# Designing a minibinder for a Streptomyces SMI1/KNR4 family protein

Target sequence: MSWVPRIVESIHWDPLSLEIPWDAVEGELHCVLPEDFKELAQTFGAGVFSGFIEIAWTGGVERPLLGEWNSLRQISKVNTFAAEDLQRYGVYQPGGSGLLPWANTYSECQIYWLADSGPPSEWSVIVQDSEGEWSEFKMSASEFIFRVLTEVEFKFSVAEYGSPFYELSSDIEDI

Starting binder: GLSPFTKKQAEYFQWKLDLVEKRPEVSEETKELLRKRVAILKNTTNPDELDFTKYEVIFRLHALRKEELRRQQ

A model of the two together, with the target as the first chain:
């Protein structure tokens, strides 16, 4: 079930209907992405929730996720600190399982799915906080975002600081 | 221009840099990575460089934190 309508309502957002070439993105990843995440990206576009959390838009609206994923794969191959830390879950590789990055915070909490061969709707959200500690949430990306924005007692919540809002990035490239 | 989000990122990493610059046990290599990250955030011209340097810094800082915790035991 998608939580995107609840996020839209909480922000009073005027939803976008972006056309993102998901077939091309999923073809490069060799996996299907969660439907609620695709809805989230198409509804909001490149921007930031409550000045706090941003979806991985490296490469622009035509290639969401791919730039961040390629950077994570690259660093895990060439940097021993990254390789050691990331081996807890592994980095997602086509046909396999592991961490697939999809968001981060300005304080560099890194937000992933634990992607595997199971249904993408059931992938857990994995967060590595700024201190390097791992947390796992058995919930969807849209639920995670909603709770970060609205639920005061949720571990990564910013709800106590004000009402949710969204800001578009002025630097989105349309290619 | 520098987005509000990128400005917050720069402030966060400047704060981290200020803390570690005063610590003689932190390697010069780690300090240079933080200086590089702050400089890149202030001159945001290459999104792939932004992602890669982020990962260079955060995993180095995680390793530093783990070593600190080990010493406290």
């Amino acid at each position: 079930m998608s939580w995107v309508p609840r996020i839209v309502e909480s922000i009073h957002w005027d939803p976008l209907s972006l056309e993102i070439p998901w077939d091309a993105v999923e073809g490069e990843l060799h996996c299907v992405l969660p439907e609620d995440f695709k809805e989230l990206a198409q509804t909001f576009g490149a921007g930031v929730f409550s000045g706090f959390i941003e979806i991985a838009w490296t490469g622009g609206v035509e290639r969401p996720l791919l730039g961040e994923w390629n950077s994570l794969r690259q660093i895990s191959k060439v940097n021993t600190f990254a390789a050691e830390d990331l081996q807890r879950y592994g980095v997602y590789q086509p046909g396999g399982s592991g961490l697939l990055p999809w968001a981060n915070t300005y304080s560099e909490c890194q937000i992933y799915w634990l992607a595997d061969s199971g249904p993408p709707s059931e992938w857990s959200v994995i967060v590595q906080d700024s201190e390097g500690e791992w947390s796992e949430f058995k919930m969807s990306a849209s639920e995670f975002i909603f709770r970060v924005l609205t639920e005061v007692e949720f571990k990564f919540s910013v709800a106590e600081y004000g009402s949710p809002f969204y800001e578009l990035s002025s630097d989105i490239e349309d290619i | 221009g520098l987005s509000p989000f990128t400005k917050k990122q720069a402030e966060y990493f400047q704060w981290k840099l200020d803390l570690v610059e005063k610590r003689p046990e932190v390697s010069e290599e780690t300090k240079e990575l933080l200086r590089k990250r702050v400089a890149i955030l202030k001159n945001t011209t290459n999104p792939d460089e932004l992602d890669f340097t982020k990962y260079e810094v955060i995993f180095r800082l995680h390793a530093l934190r783990k070593e600190e915790l080990r010493r406290q035991q």

All structures and outcomes here are computed predictions, and none rests on a binding measurement.

## Step 1: Tyr12Gln, Pro47Asn and Lys66His

How do mutations in the binder's first and third helices compare with the starting design?

Result: The variant is a much poorer predicted binder. Tyr12 lies against target Ser107 and Glu108 and hydrogen-bonds to the Ser107 backbone, whereas glutamine only grazes that loop. Asn47 loses proline's contact with target Thr58, and His66 gives up lysine's salt bridge to target Asp85. Any of these losses could contribute.

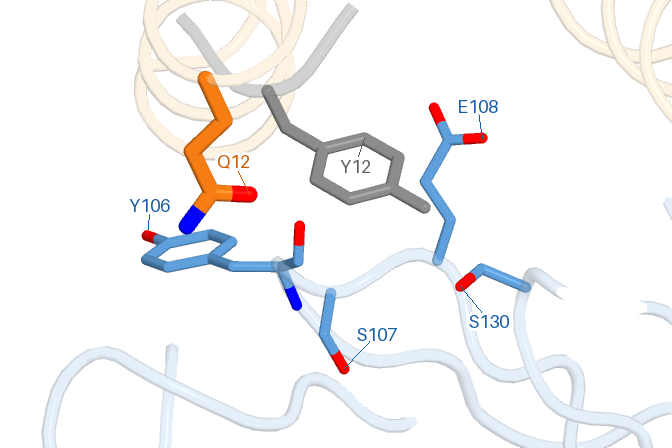
Tyr12Gln near target Tyr106, Ser107 and Glu108, with the old side chain gray, the new one orange and target residues blue. Each close-up shows one of several predicted models, with close polar atoms joined by dashes; the text follows the consensus of the predictions, so the two can differ.

## Step 2: Phe5Tyr, Pro47Ser and Lys54His

What follows from adding a hydroxyl in the first helix and altering the third?

Result: This combination gives a poorer predicted binder. Tyr5 keeps phenylalanine's contacts and adds hydrogen bonds to target Asn104 and the Tyr106 backbone. However, Ser47 lets go of target Thr58, and the mostly uncharged His54 retains a hydrogen bond to target Gln110 but loses the salt bridge to Glu68. The losses may outweigh the gains.

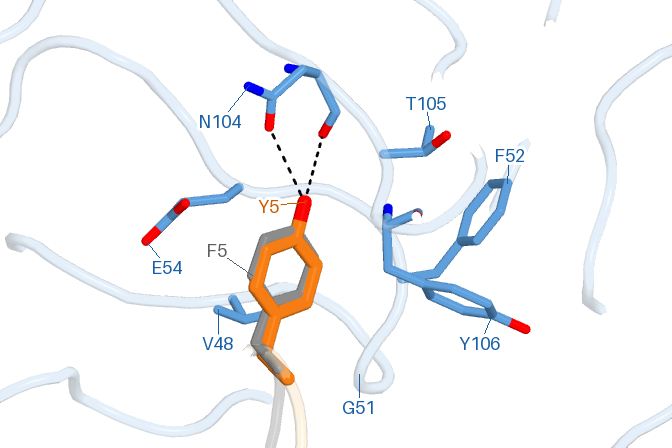
Phe5Tyr among target Val48, Phe52, Glu54, Asn104, Thr105 and Tyr106.

## Step 3: Tyr12Lys, Pro47His and Phe59Tyr

How does the design respond when two aromatic residues change along with Pro47?

Result: It is about as good a predicted binder as before, so the starting design remains the current lead. Tyr59, in the third helix, stays against target Phe81, Ala82, Asp85 and Leu86, exchanging contact with Leu72 for a hydrogen bond to Tyr112. Lys12 loses the bond to target Ser107, and His47 meets target Glu62 instead of Thr58. These effects may cancel.

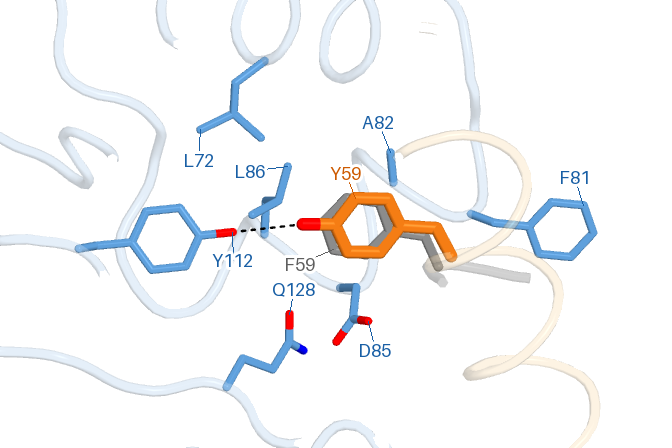
Phe59Tyr with target Leu72, Phe81, Asp85, Leu86 and Tyr112.

## Step 4: Ile58Ser

What does a small polar residue do at this third-helix position?

Result: Serine makes the design a poorer predicted binder. Isoleucine rests against the target's strand residues Glu108 and Gln110. Serine hydrogen-bonds to Glu108 but gives up that packing, and binder Asp51 also loses target Thr58. Covering these side chains seems more valuable than the new bond.

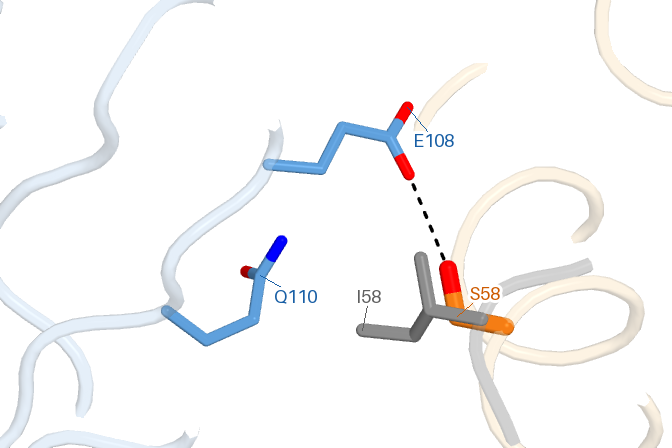
Ile58Ser beside target Glu108 and Gln110.

## Step 5: Lys54Arg

Does it matter which positive side chain faces target Glu68?

Result: With arginine, the design is a better predicted binder and becomes the current lead. Arg54 preserves lysine's salt bridge to Glu68 and hydrogen bond to target Gln110, and now reaches Asn104. Its broad, flat tip plausibly helps it span this polar site. Elsewhere, binder Lys16 gains a salt bridge to target Glu108, while Tyr12 loses its bond to target Ser107.

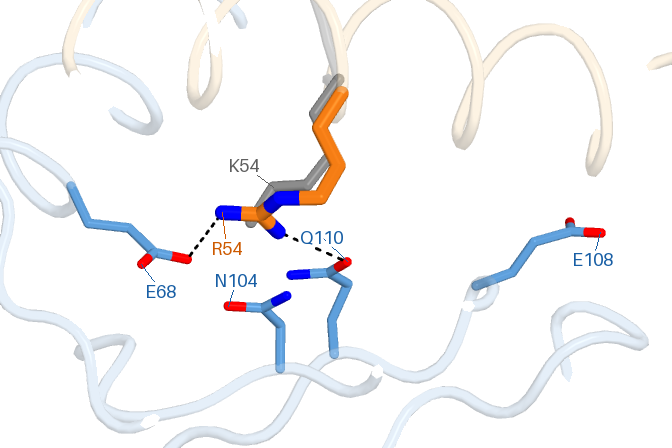
Lys54Arg with target Glu68, Asn104, Glu108 and Gln110.

## Step 6: Lys8Gln, Arg54Leu and Tyr55Asp

What happens when two positive charges go and an acid replaces a ring?

Result: A much poorer predicted binder emerges, with no reliable placement on the target. In the current lead, Lys8 bonds to the target's Gly51 backbone, Arg54 pairs with Glu68, and Tyr55 hydrogen-bonds to Glu68 while covering Ser71, Leu72 and Ile75. Leucine cannot form a salt bridge, and aspartate would probably repel Glu68, but the new contacts are unknown.

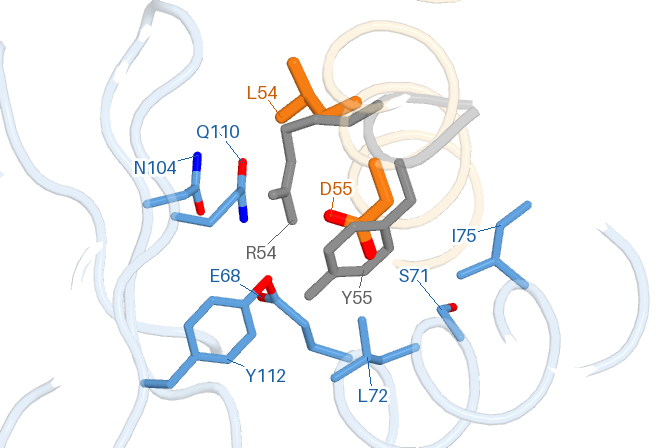
Tyr55Asp and Arg54Leu, superimposed on the earlier design's pose, near target Glu68, Leu72, Ile75 and Gln110.

## Step 7: Arg60Pro

How does proline fare in the third helix, next to target Phe81?

Result: The mutant is a poorer predicted binder. Both residues touch Phe81, so the contacts do not explain the decline. Proline lacks the backbone hydrogen that helices use for bonding and may strain this one.

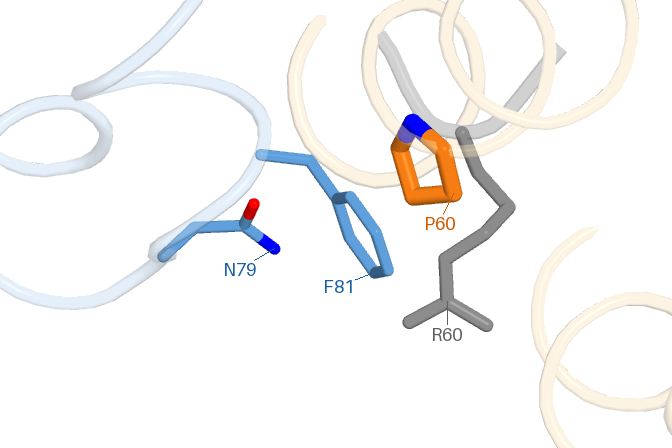
Arg60Pro near target Asn79 and Phe81.

## Step 8: His62Pro

What about proline two residues further along?

Result: Here the outcome is a much poorer predicted binder. His62 hydrogen-bonds to target Asp85 and Gln128, while proline merely rests against Glu131 and Gly132. Binder Arg65 also loses its salt bridge to target Glu131. Lost polar bonds, perhaps with helix distortion, are the likely cause.

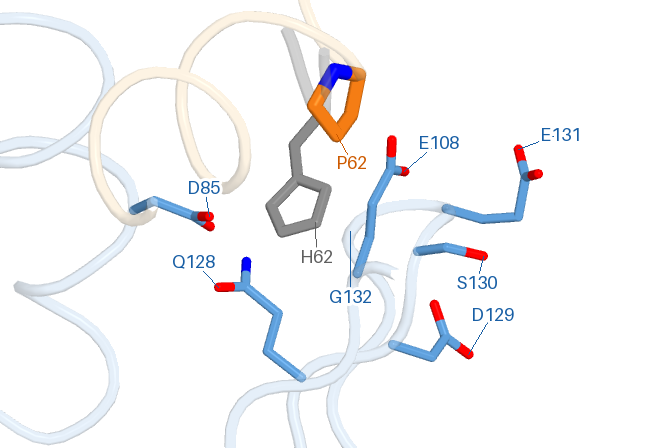
His62Pro with target Asp85, Gln128, Glu131 and Gly132.

## Step 9: Lys16Arg, Asp48His and Arg54Asn

How does a short amide at position 54 perform alongside two other mutations?

Result: Together they yield a poorer predicted binder. Asn54 has no lasting contact where arginine engages target Glu68, Asn104 and Gln110. In the first helix, Arg16 drops lysine's salt bridge to target Glu108. His48 bonds to target Glu62, where aspartate makes only glancing contacts, but this apparently fails to compensate.

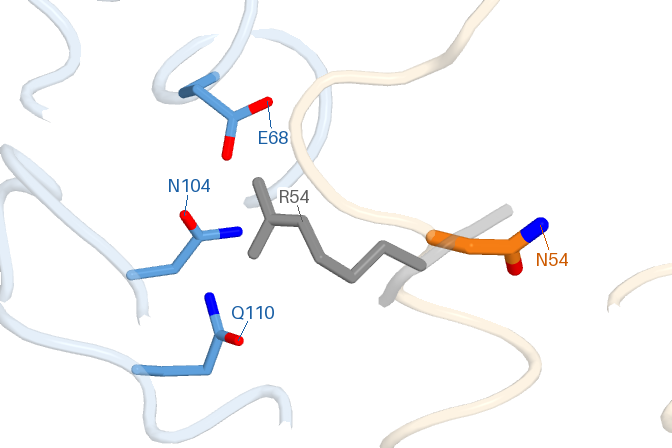
Arg54Asn near target Glu68, Asn104 and Gln110.

## Step 10: Arg60Lys

What is the effect of exchanging one positive residue for another at position 60?

Result: Despite the similar chemistry, this is a much poorer predicted binder. Lysine touches target Phe81 just as arginine does. Target Arg63 now pairs with binder Asp51 and sits near the like-charged binder Arg54, but the contacts offer no clear reason for so large a drop.

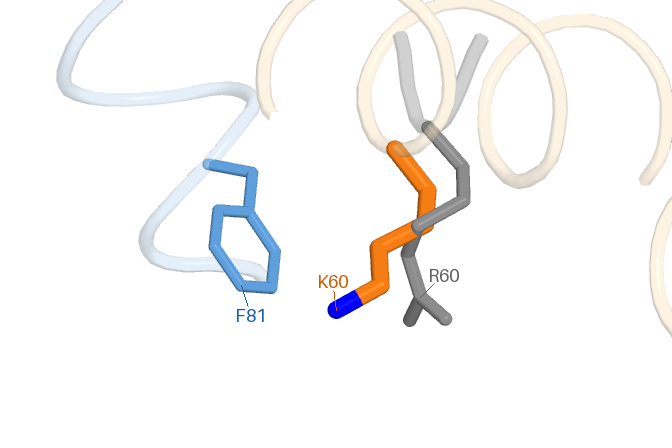
Arg60Lys beside target Phe81.

## Step 11: Lys16Arg, Phe59Met and Leu61Ile

How do three substitutions that preserve charge or nonpolar character add up?

Result: They produce a much poorer predicted binder. Met59 keeps target Ala82, Asp85 and Leu86 but loses Leu72 and Phe81, suggesting that a flexible chain fills this hollow less well than a ring. Arg16 pairs with target Glu131 instead of Glu108, and Ile61 loses leucine's faint contact with Glu108. No mutation can be blamed alone.

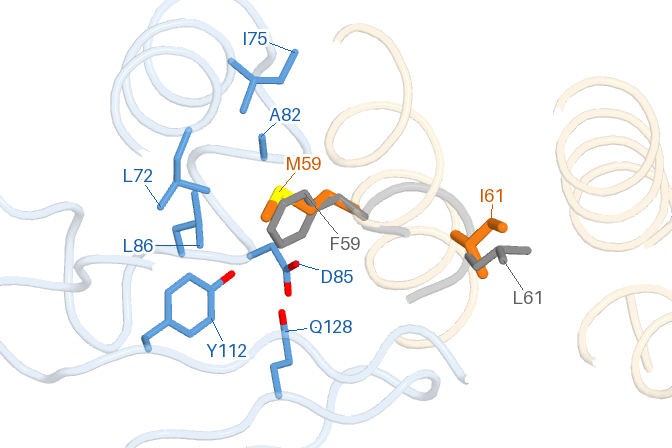
Phe59Met and Leu61Ile with target Leu72, Ala82, Asp85 and Leu86.

## Step 12: Lys8Ala, Asp51Gln and Ala63Gln

What comes of trimming Lys8 and placing two glutamines in the third helix?

Result: The variant is a much poorer predicted binder than the current lead. Asp51 hydrogen-bonds to target Thr58 but sits near the like-charged Glu68. Gln51 removes that repulsion and bonds to Glu68, yet loses Thr58. Ala8 forfeits the bond to target Gly51, and Gln63 touches target Phe81 as alanine does. Binder Tyr12 and Lys16 also lose their bonds to target Glu108, which may add to the cost.

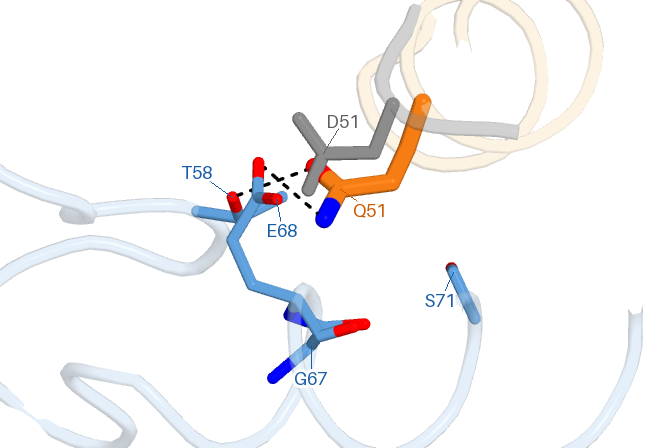
Asp51Gln among target Thr58, Gly67, Glu68 and Ser71.

## Step 13: Tyr12Arg

How does a positive charge compare with tyrosine opposite target Glu108?

Result: Neither a better nor a poorer predicted binder results, and Tyr12 stays. Arginine lies along the same target residues, Tyr106, Ser107 and Glu108, replacing the hydrogen bond to Glu108 with a salt bridge. Either large, polar-tipped side chain seems to suit this spot.

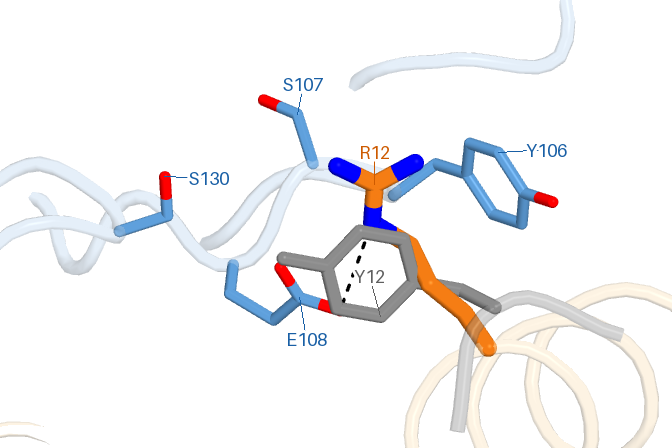
Tyr12Arg against target Tyr106, Ser107 and Glu108.

## Step 14: Leu50Lys, Asp51Thr and Arg60Pro

What happens when threonine at position 51 joins a neighboring lysine and proline at 60?

Result: This design is a better predicted binder and takes over as the current lead. Thr51 keeps the hydrogen bond to target Thr58 and turns the repulsion with Glu68 into another hydrogen bond. Lys50 only brushes target Glu54, where leucine has no lasting contact, and Pro60 still touches target Phe81. Binder Phe59 also reaches target Ile75. Threonine is a plausible contributor, especially as Arg60Pro alone is unfavorable, but no variant isolates it.

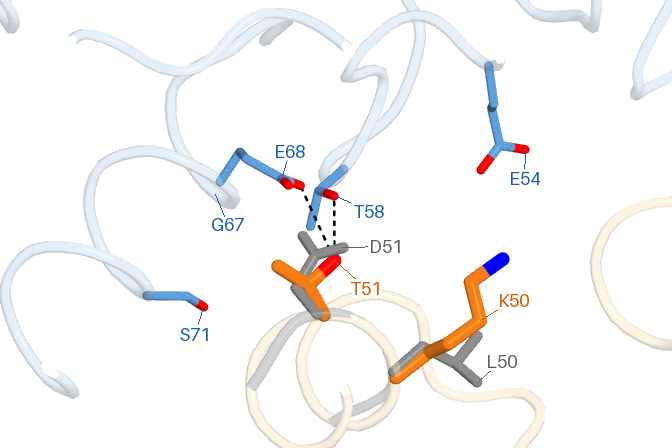
Asp51Thr and Leu50Lys near target Glu54, Thr58 and Glu68.

## Step 15: Glu56Leu

What does a nonpolar third-helix residue do opposite target Ile75?

Result: The mutant is a comparable predicted binder, so Glu56 remains. Leucine settles against Ile75, which glutamate hardly reaches, while contacts near the binder's N-terminus rearrange. The added nonpolar contact brings no evident benefit.

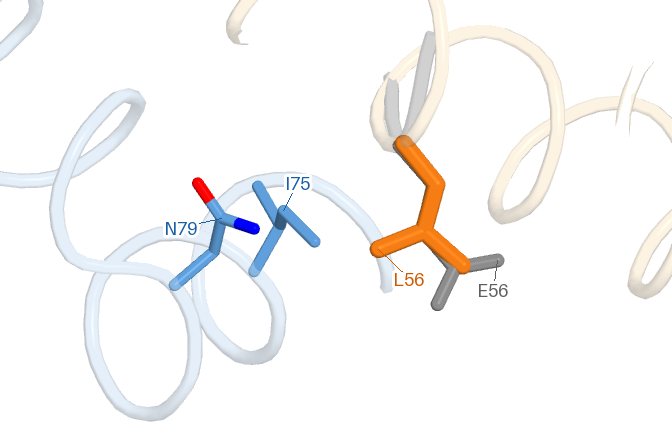
Glu56Leu beside target Ile75 and Asn79.

## The final design

The best design comes from step 14 and carries Leu50Lys, Asp51Thr, Lys54Arg and Arg60Pro. It is a much better predicted binder than the start, with a confidently modelled interface.

Final sequence: GLSPFTKKQAEYFQWKLDLVEKRPEVSEETKELLRKRVAILKNTTNPDEKTFTRYEVIFPLHALRKEELRRQQ

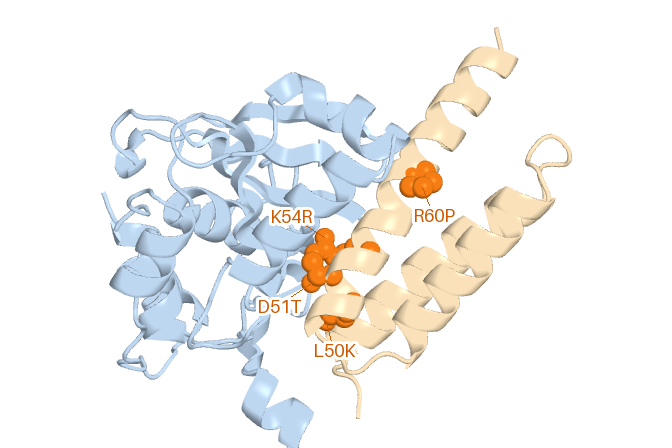
The final complex, with the target pale blue, the binder pale orange and side chains that differ from the start as orange spheres.

## What this target wants from a binder

The predictions favor a third helix with aromatic residues at binder positions 52, 55 and 59, covering the target's helical surface around Leu72, Ile75 and Phe81. Around target Glu68, they favor arginine at binder position 54 and, less certainly, a small neutral hydroxyl residue at 51 that also reaches Thr58. Binder Ile58 supplies bulk against target Glu108 and Gln110, while His62 bonds to Asp85 and Gln128.

In the binder's first helix, Phe5 lies against the target's strands, and Tyr12 and Lys16 engage target Glu108; arginine serves about equally at 12.

The predictions disfavor serine at binder position 58, proline at 62 and lysine at 60. Proline at 60 is unfavorable alone despite appearing in the final design. Combined mutations also caution against losing the positive charge at 54 or the rings at 55 and 59.